Nanobody mutations against the chaperone modulator CbpM

The target is CbpM from Burkholderiales: MSQPPTDRPVGILVEEQIELSIDELGRACRCSGDWIVTLVREGVLEPADLHGGEWRFGGSALKRARRATRLLRDLELDVTGLALALDLLDRIDTLQQRLAELEHRGLPPPS

The starting nanobody, numbered sequentially along its chain: QVQLQESGGGLVQPGGSLRLSCAASGSISGINWMGWYRQAPGKQREQVATIISEDLTRYADSVKGRFTISRDNAKNTVYLQMNSLKPEDTAVYYCNANLDVGIFSSETSWGQGTQVTVSS

Predicted structure:
């Protein structure tokens, strides 16, 4: 994340202002702390920091964990399928951002 | 697509109270967090309070015990009850939210800001 949006206060990355422990993230996602640990070990989540030997999670991890938990509930994916689904969703987000940029420049969207 | 509309700012005497409201509108399927930041003249913007769930709130040390954040999920609205206001609380207060706007995406949005002035 190299630049904030133009309507954003300068120098604030809101995702970095949020700091959650494993147990807090589990509560926010209605899942167990053990499941959060599994997601980190499988590379689905990345903790933002370590404090006293404990993982801390920011807003980006919160969003991704909530999305992951909903996908599991709705689609009954295993962890490998979950990781693939999340990567595909990230790619869709990227493509949608590029499409919005092209429309801003007055270029027609790809059909 | 998501818009945040703030209300409740104004001029108040020290020791007074204000209640800020911020309503999110648009196609919203979920709330990841909502909260309040403030920026005083000549200072950097700072977190005031954030609500992630009913049992998961965060407050700046300077406002603990005086300010209360709450959320009405049915209305996609966050409130900041500000009691025992002090002159150092004078700032522009900004609503912030990260909201799910579809199956695939979320948006971080900011309000326009509402001025809170605490002076006699």
């Amino acid at each position: 994340m190299s630049q904030p949006p133009t309507d954003r206060p300068v120098g604030i990355l809101v995702e970095e202002q949020i700091e959650l422990s494993i147990d807090e993230l589990g509560r926010a996602c209605r899942c167990s702390g053990d499941w959060i640990v599994t997601l980190v070990r499988e590379g689905v989540l990345e903790p933002a920091d370590l404090h006293g030997g404990e993982w801390r999670f920011g807003g980006s991890a919160l969003k991704r964990a909530r999305r992951a938990t909903r996908l599991l509930r709705d689609l009954e994916l295993d962890v490998t399928g979950l990781a693939l689904a999340l990567d595909l969703l990230d790619r869709i987000d990227t493509l949608q951002q590029r499409l919005a940029e092209l429309e801003h420049r007055g270029l027609p969207p790809p059909s | 697509q998501v818009q945040l509309q703030e209300s409740g700012g104004g001029l108040v005497q020290p020791g007074g109270s204000l209640r800020l409201s911020c309503a999110a509108s648009g196609s919203i399927s979920g709330i990841n967090w909502m909260g309040w930041y403030r920026q005083a003249p000549g200072k950097q913007r700072e977190q005031v309070a954030t609500i992630i769930s009913e049992d998961l709130t965060r407050y700046a040390d300077s406002v603990k015990g005086r300010f209360t954040i709450s959320r009405d999920n049915a209305k996609n609205t966050v409130y900041l009850q500000m009691n025992s206001l002090k002159p150092e609380d004078t700032a522009v207060y900004y609503c912030n939210a990260n909201l799910d706007v579809g199956i695939f995406s979320s948006e971080t949005s900011w309000g326009q800001g509402t001025q809170v002035t605490v002076s006699s």

All structures and binding effects here are computer predictions, not measurements.

What happens in round 1, when the binder receives Ile52Val, Leu56Phe, Asn96Tyr and Asp100Tyr? In CDR2, Ile52 touches the target's Leu20, Leu62 and Arg66, and Leu56 its Leu20, Glu24 and Ala28. In CDR3, Asn96 meets target Val14 and Asp100 forms a salt bridge with Arg70.

Prediction: Binding is far weaker, and the starting design remains the baseline. No reliable pose emerges, so the cause is unclear, although tyrosine cannot replace a salt bridge.

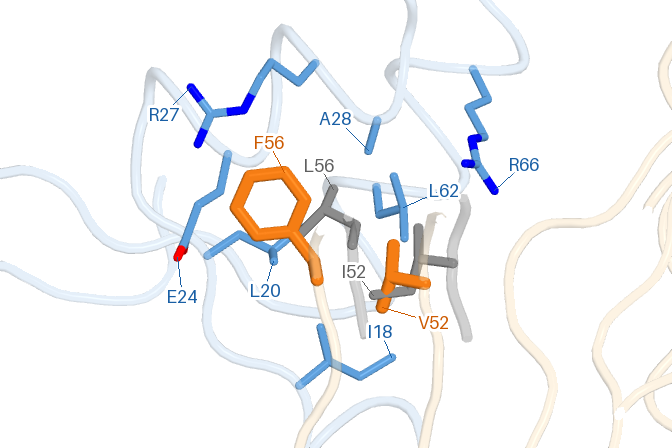
Ile52Val and Leu56Phe near target Leu20, Glu24 and Leu62, with old side chains gray, new ones orange and target residues blue. These views use one predicted model apiece and draw its polar contacts as dashes; the text counts only contacts that most of the models share.

How does round 2 fare, with Ile31Lys, Ile52Leu, Asp100Glu and Phe104Leu? The backbones of Ile31 (CDR1) and Ile52 hydrogen-bond to target Arg66, and Asp100 pairs with Arg70. Phe104 (CDR3) rests against target Leu89 while its backbone bonds to Arg67.

Prediction: The set is expected to hurt greatly and is dropped. The binder's placement is too uncertain to single out a mutation.

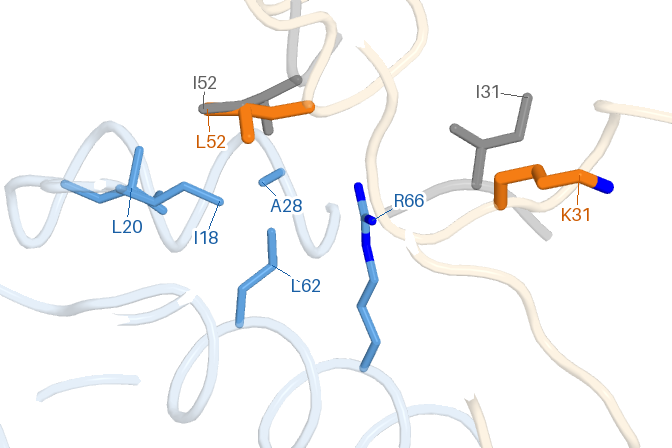
Ile52Leu and Ile31Lys near target Leu20, Leu62 and Arg66.

What about Asp100Glu with Phe104Ala in round 3? The original residues contact the target's Arg70, Arg67 and Leu89.

Prediction: Computed affinity increases, making this the baseline. Glu100 reaches both arginines, and Ala104 still touches Leu89. The binder's Ile103 now meets Leu89 too, and its Ser106 bonds to target Lys63. A longer acid and a smaller neighbor may together let CDR3 settle closer.

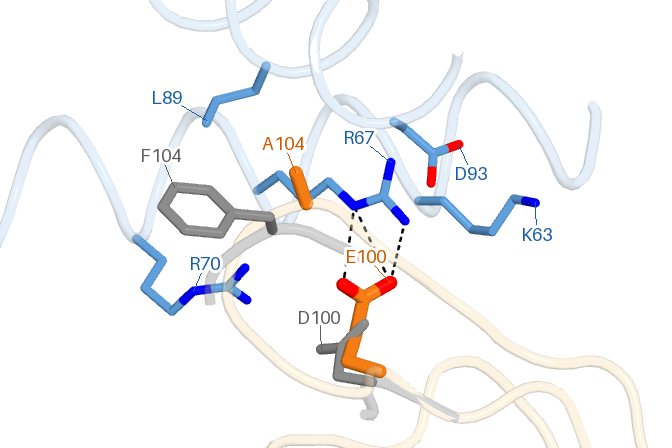
Phe104Ala and Asp100Glu with target Arg67, Arg70 and Leu89.

What do Asp55Gln and Gly102Trp do in round 4? Asp55 in CDR2 forms a salt bridge with target Arg27, while Gly102 in CDR3 has no lasting contact.

Prediction: Binding is weaker, so neither is kept. Neither new residue engages the target steadily, and the links from Glu100 to target Arg67 and Ser106 to target Lys63 disappear. Removing the charge opposite Arg27 plausibly contributes.

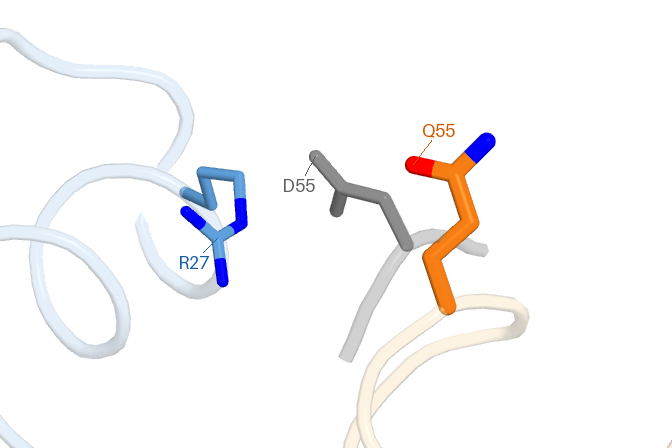
Asp55Gln beside target Arg27.

Where do Asn32Asp, Ser53Asp, Glu100Asp and Ala104Phe lead in round 5? Asn32 in CDR1 contacts target Lys63 and Arg66, and Ser53 in CDR2 grazes Arg66. Glu100 pairs with target Arg67 and Arg70, and Ala104 touches Leu89.

Prediction: They strongly destabilize the modelled complex and are discarded. Asp32 and Asp53 gain salt bridges to target Arg66 and Arg30, but CDR3 loses its round 3 gains. More charge pairs need not mean a better fit.

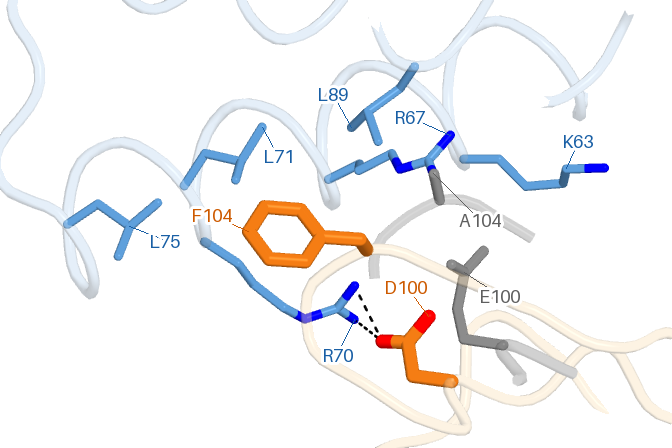
Ala104Phe and Glu100Asp near target Arg67, Arg70 and Leu89.

What follows from Ile52Ser and Asp55Glu in round 6? Ile52 bonds through its backbone to target Arg66, and Asp55 pairs with Arg27.

Prediction: Expected affinity decreases sharply, and the baseline stands. No dependable pose results. That is true of every variant replacing Ile52, hinting that its shape matters, though it never changes alone.

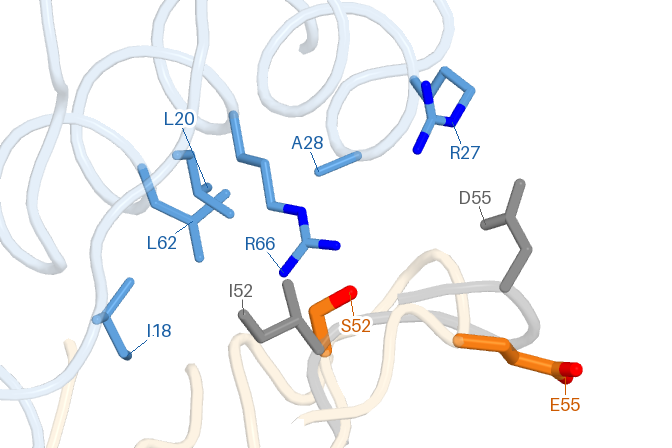
Ile52Ser and Asp55Glu, overlaid on the earlier pose, near target Leu20, Arg27 and Leu62.

How does the binder respond to Ser53Ile, Arg58Lys and Asn98Asp in round 7? Ser53 brushes target Arg66, and Asn98 (CDR3) brushes Glu15 and Lys63. Arg58 (CDR2) pairs with target Glu24 and bonds to the Glu19 backbone.

Prediction: Binding is stronger, and all three enter the baseline. Ile53 lies against target Arg27 and Ala28, Lys58 bonds to the Gln17 backbone instead, and Asp98 pairs with Lys63. Glu100 trades target Arg67 for Arg66. Added nonpolar contact and the new charge pairing could both help.

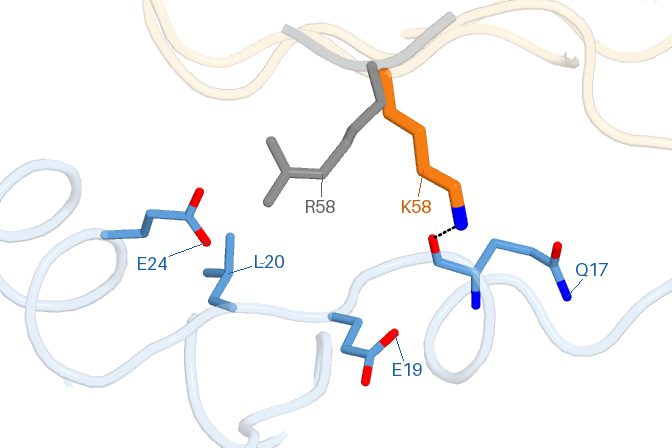
Arg58Lys with target Gln17, Glu19 and Glu24.

What is the effect of Ser29Tyr, Ile53Thr and Asn96Thr in round 8? Ser29 has no steady partner, Ile53 meets target Arg27 and Ala28, and Asn96 meets Val14.

Prediction: Affinity decreases steeply in the model, so none is retained. Tyr29 finds no partner, and the threonines only skim the target. Their shorter reach probably loosens the packing.

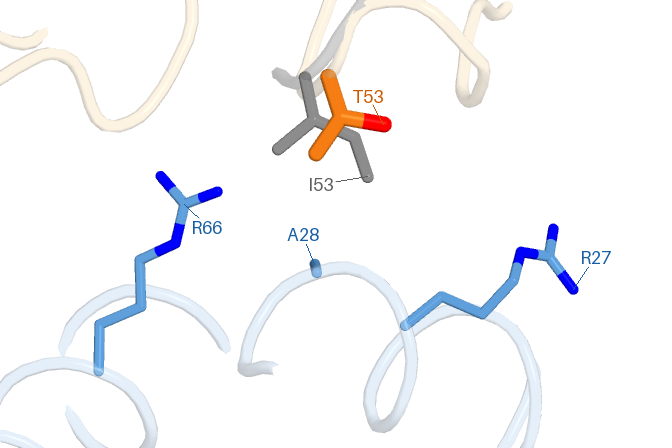
Ile53Thr near target Arg27, Ala28 and Arg66.

Round 9 combines Leu56Arg, Asp98Tyr, Glu100Trp and Gly102Asp: with what result? Leu56 touches target Leu20 and Glu24, Asp98 pairs with Lys63, Glu100 pairs with Arg66 and Arg70, and Gly102 grazes Arg70.

Prediction: Binding is much weaker, leaving the baseline unchanged. There is no trustworthy pose to read, but replacing the acids that face this basic patch is a likely cost.

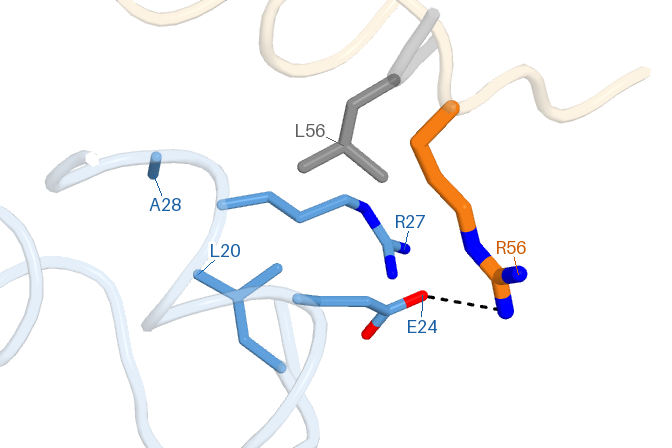
Leu56Arg near target Leu20, Glu24 and Arg27.

What do Asn32Glu and Ile53Leu bring in round 10? Asn32 touches target Lys63 and hydrogen-bonds to Arg66, while Ile53 meets Arg27 and Ala28.

Prediction: The pair is expected to hurt considerably and is set aside. Glu32 forms salt bridges with target Arg66 and Arg70 but leaves Lys63, and Leu53 trades Arg27 for Arg66. The binder's Ile31 and Leu56 also lose contacts, suggesting that the new shapes disturb their neighbors.

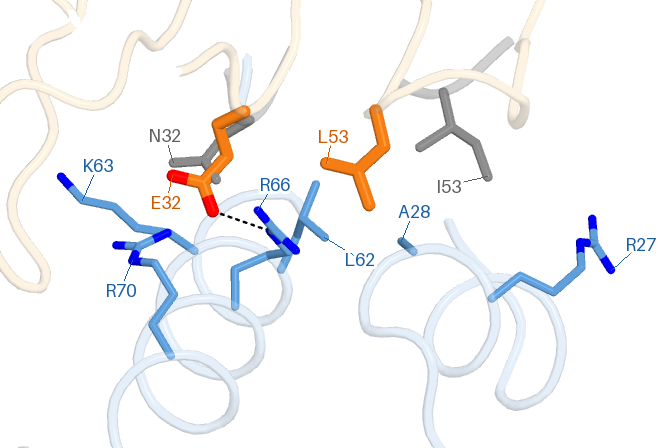
Asn32Glu and Ile53Leu near target Ala28, Arg66 and Arg70.

How do Leu56Tyr and Gly102Gln play out in round 11? Leu56 sits against target Leu20 and Glu24, and Gly102 lightly contacts Arg70.

Prediction: They markedly destabilize the computed complex and are not adopted. Tyr56 adds a bond to the target's Glu19 backbone, while Gln102 gains nothing. Framework Tyr37 loses target Ile12 and Gln17, so accommodating the ring may cost contacts elsewhere.

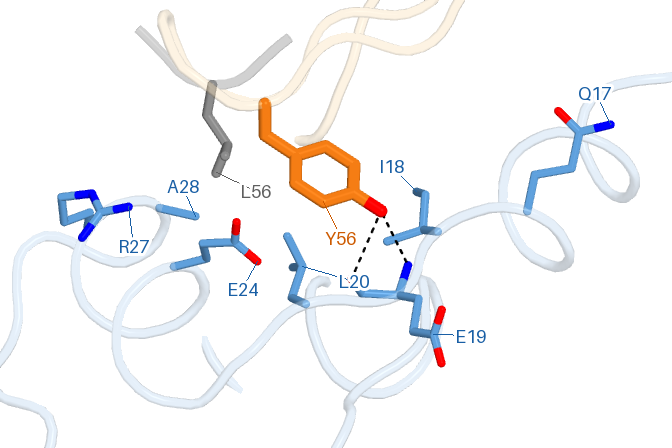
Leu56Tyr with target Glu19, Leu20 and Glu24.

What comes of Ser29Gln and Trp33Ser in round 12? Ser29 makes no steady contact, while Trp33 in CDR1 lies among the target's Val14, Glu15, Ile18, Gly59, Leu62 and Lys63.

Prediction: Modelled affinity decreases greatly, and the baseline holds. The binder shifts, with Ser33 only grazing target Arg66 and Gln29 grazing Arg70. Serine presumably cannot fill the largely nonpolar space the ring occupied.

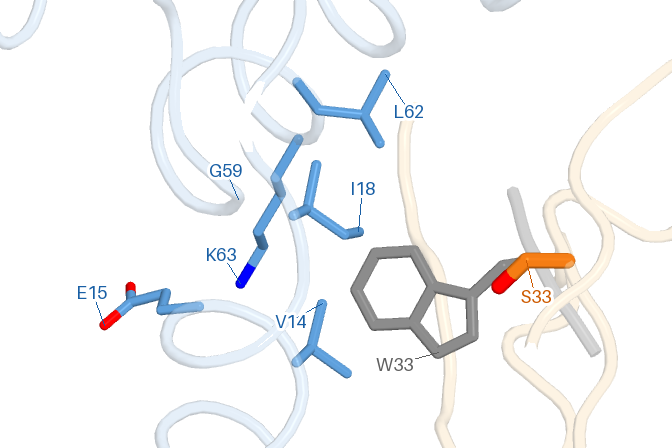
Trp33Ser among target Val14, Ile18, Leu62 and Lys63.

What happens with Ile31Ala, Asp98Asn, Leu99Phe and Thr108Asn in round 13? Ile31 bonds through its backbone to target Arg66, and Asp98 pairs with Lys63. In CDR3, Leu99 has no steady partner and Thr108 brushes target Glu15 and Lys63.

Prediction: The set is expected to help and becomes the baseline. Asn108 touches target Val14 and hydrogen-bonds to Glu15, and Lys58 engages Glu19 and Glu24. These gains may outweigh the looser contacts of Ala31 and Asn98, so the Lys63 salt bridge appears dispensable. Phe99 stays clear of the target.

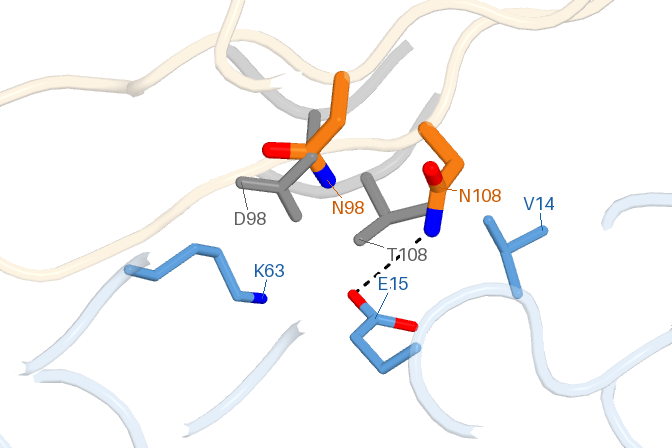
Thr108Asn and Asp98Asn with target Val14, Glu15 and Lys63.

How does round 14 turn out, with Ala31Gly, Ile103Lys, Ser105Arg and Asn108Val? Ala31 grazes target Arg66, Ile103 touches Leu89, Ser105 bonds to Asp93 and Gln96, and Asn108 contacts Val14 and Glu15.

Prediction: Binding is far weaker, and all four are dropped. Gly31 changes little, and Arg105 pairs with target Asp93. However, Lys103 loosens the Leu89 contact and brings positive charge near the target's arginines, while valine's side chain cannot bond to Glu15. Either could contribute.

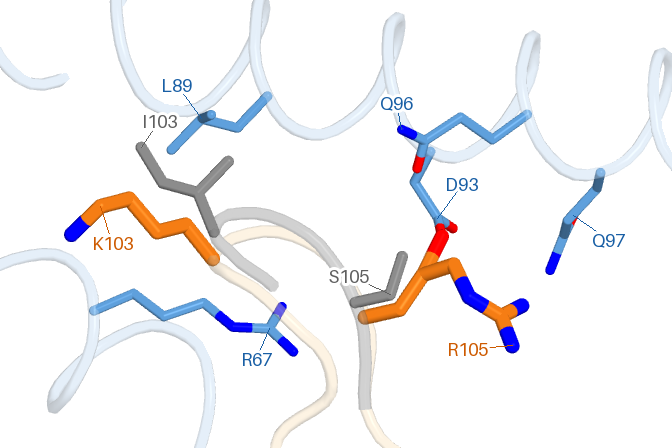
Ser105Arg and Ile103Lys near target Leu89, Asp93 and Gln96.

What do Trp33Gln and Ile53Gln do in round 15? Trp33 spans the target patch around Val14, Ile18 and Leu62, and Ile53 meets Arg27 and Ala28.

Prediction: A large decrease in computed affinity leaves the baseline in place. The binder moves, Gln33 touching target Val14 and bonding to Arg66, and Gln53 bonding to Arg30. These hydrogen bonds seem a poor substitute for nonpolar packing.

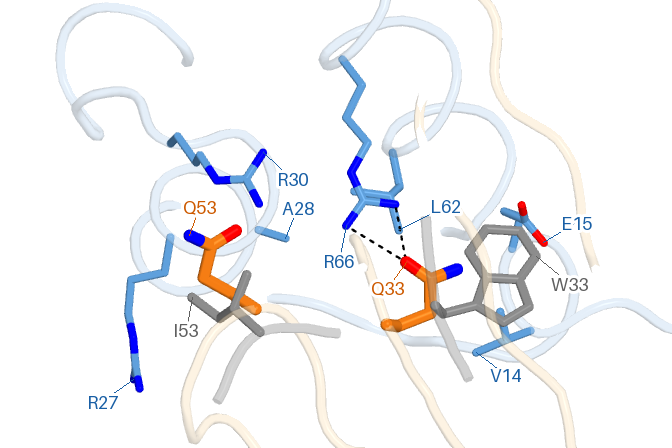
Trp33Gln and Ile53Gln near target Val14, Arg30 and Arg66.

Where do Leu56Phe and Asn108Thr take the design in round 16? Leu56 touches target Leu20 and Glu24, while Asn108 contacts Val14 and Glu15.

Prediction: They are expected to hurt substantially and are not kept. Phe56 reaches target Arg27, but Ile53 loses Arg27 and Ala28, perhaps crowded out by the ring. Thr108 has no steady contact.

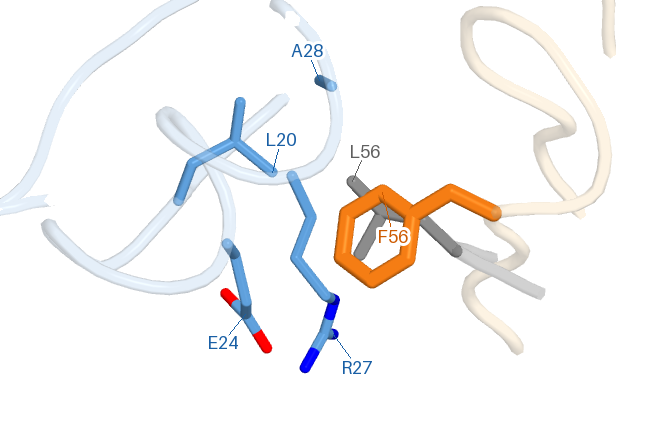
Leu56Phe with target Leu20, Glu24 and Arg27.

What results from Asn32Asp, Glu100Asp, Ser106Thr and Asn108Thr in round 17? Asn32 contacts target Lys63 and Arg66, Glu100 pairs with Arg67 and Arg70, Ser106 bonds to Lys63, and Asn108 meets Val14 and Glu15.

Prediction: Binding is much weaker, so the baseline stays. Asp32 pairs with target Arg66 and Asp100 keeps both salt bridges, but Thr106 and Thr108 lose the hydrogen bonds to Lys63 and Glu15. Those losses may matter more than the added charge.

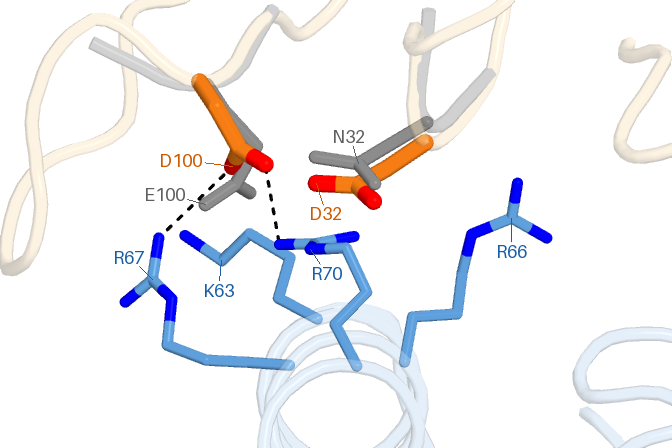
Asn32Asp and Glu100Asp with target Lys63, Arg66, Arg67 and Arg70.

The best design comes from round 13, with a confidently modelled interface and far stronger predicted binding than the start. It carries Ile31Ala, Ser53Ile, Arg58Lys, Leu99Phe, Asp100Glu, Phe104Ala and Thr108Asn: QVQLQESGGGLVQPGGSLRLSCAASGSISGANWMGWYRQAPGKQREQVATIIIEDLTKYADSVKGRFTISRDNAKNTVYLQMNSLKPEDTAVYYCNANFEVGIASSENSWGQGTQVTVSS

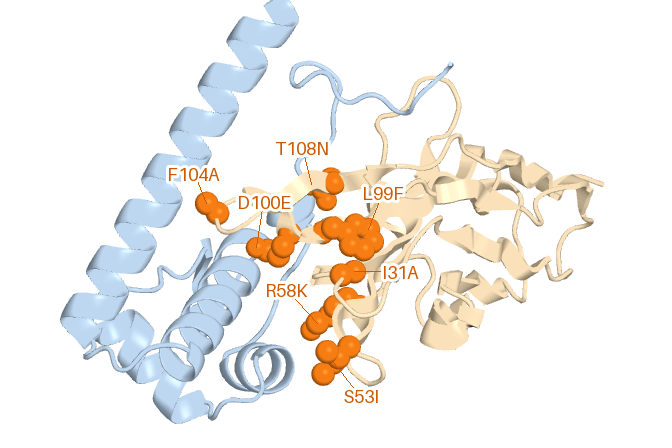
The final complex, with the target pale blue, the binder pale orange and side chains that differ from the start as orange spheres.

What does CbpM want from a binder? Since mutations always come in groups, individual preferences are inferences. The predictions favor a large aromatic, Trp33, against the target's Val14, Ile18 and Leu62, with framework Tyr37 and Trp110 covering Ile12 and Val14. They favor aliphatic Ile52, Ile53 and Leu56 along the target's Leu20 to Ala28, and Ile103 with a small Ala104 at its Leu89.

Among polar contacts, they favor Glu100 facing target Arg67 and Arg70, and Lys58 facing Glu24. Neutral hydrogen bonders complete the interface: Asn32 to target Arg66, Ser105 to Asp93 and Gln96, Ser106 to Lys63, and Asn108 to Glu15. They disfavor replacing Trp33 or Ile52, polar residues at binder position 53, rings or arginine at 56, and acids at 32, even where a new salt bridge forms.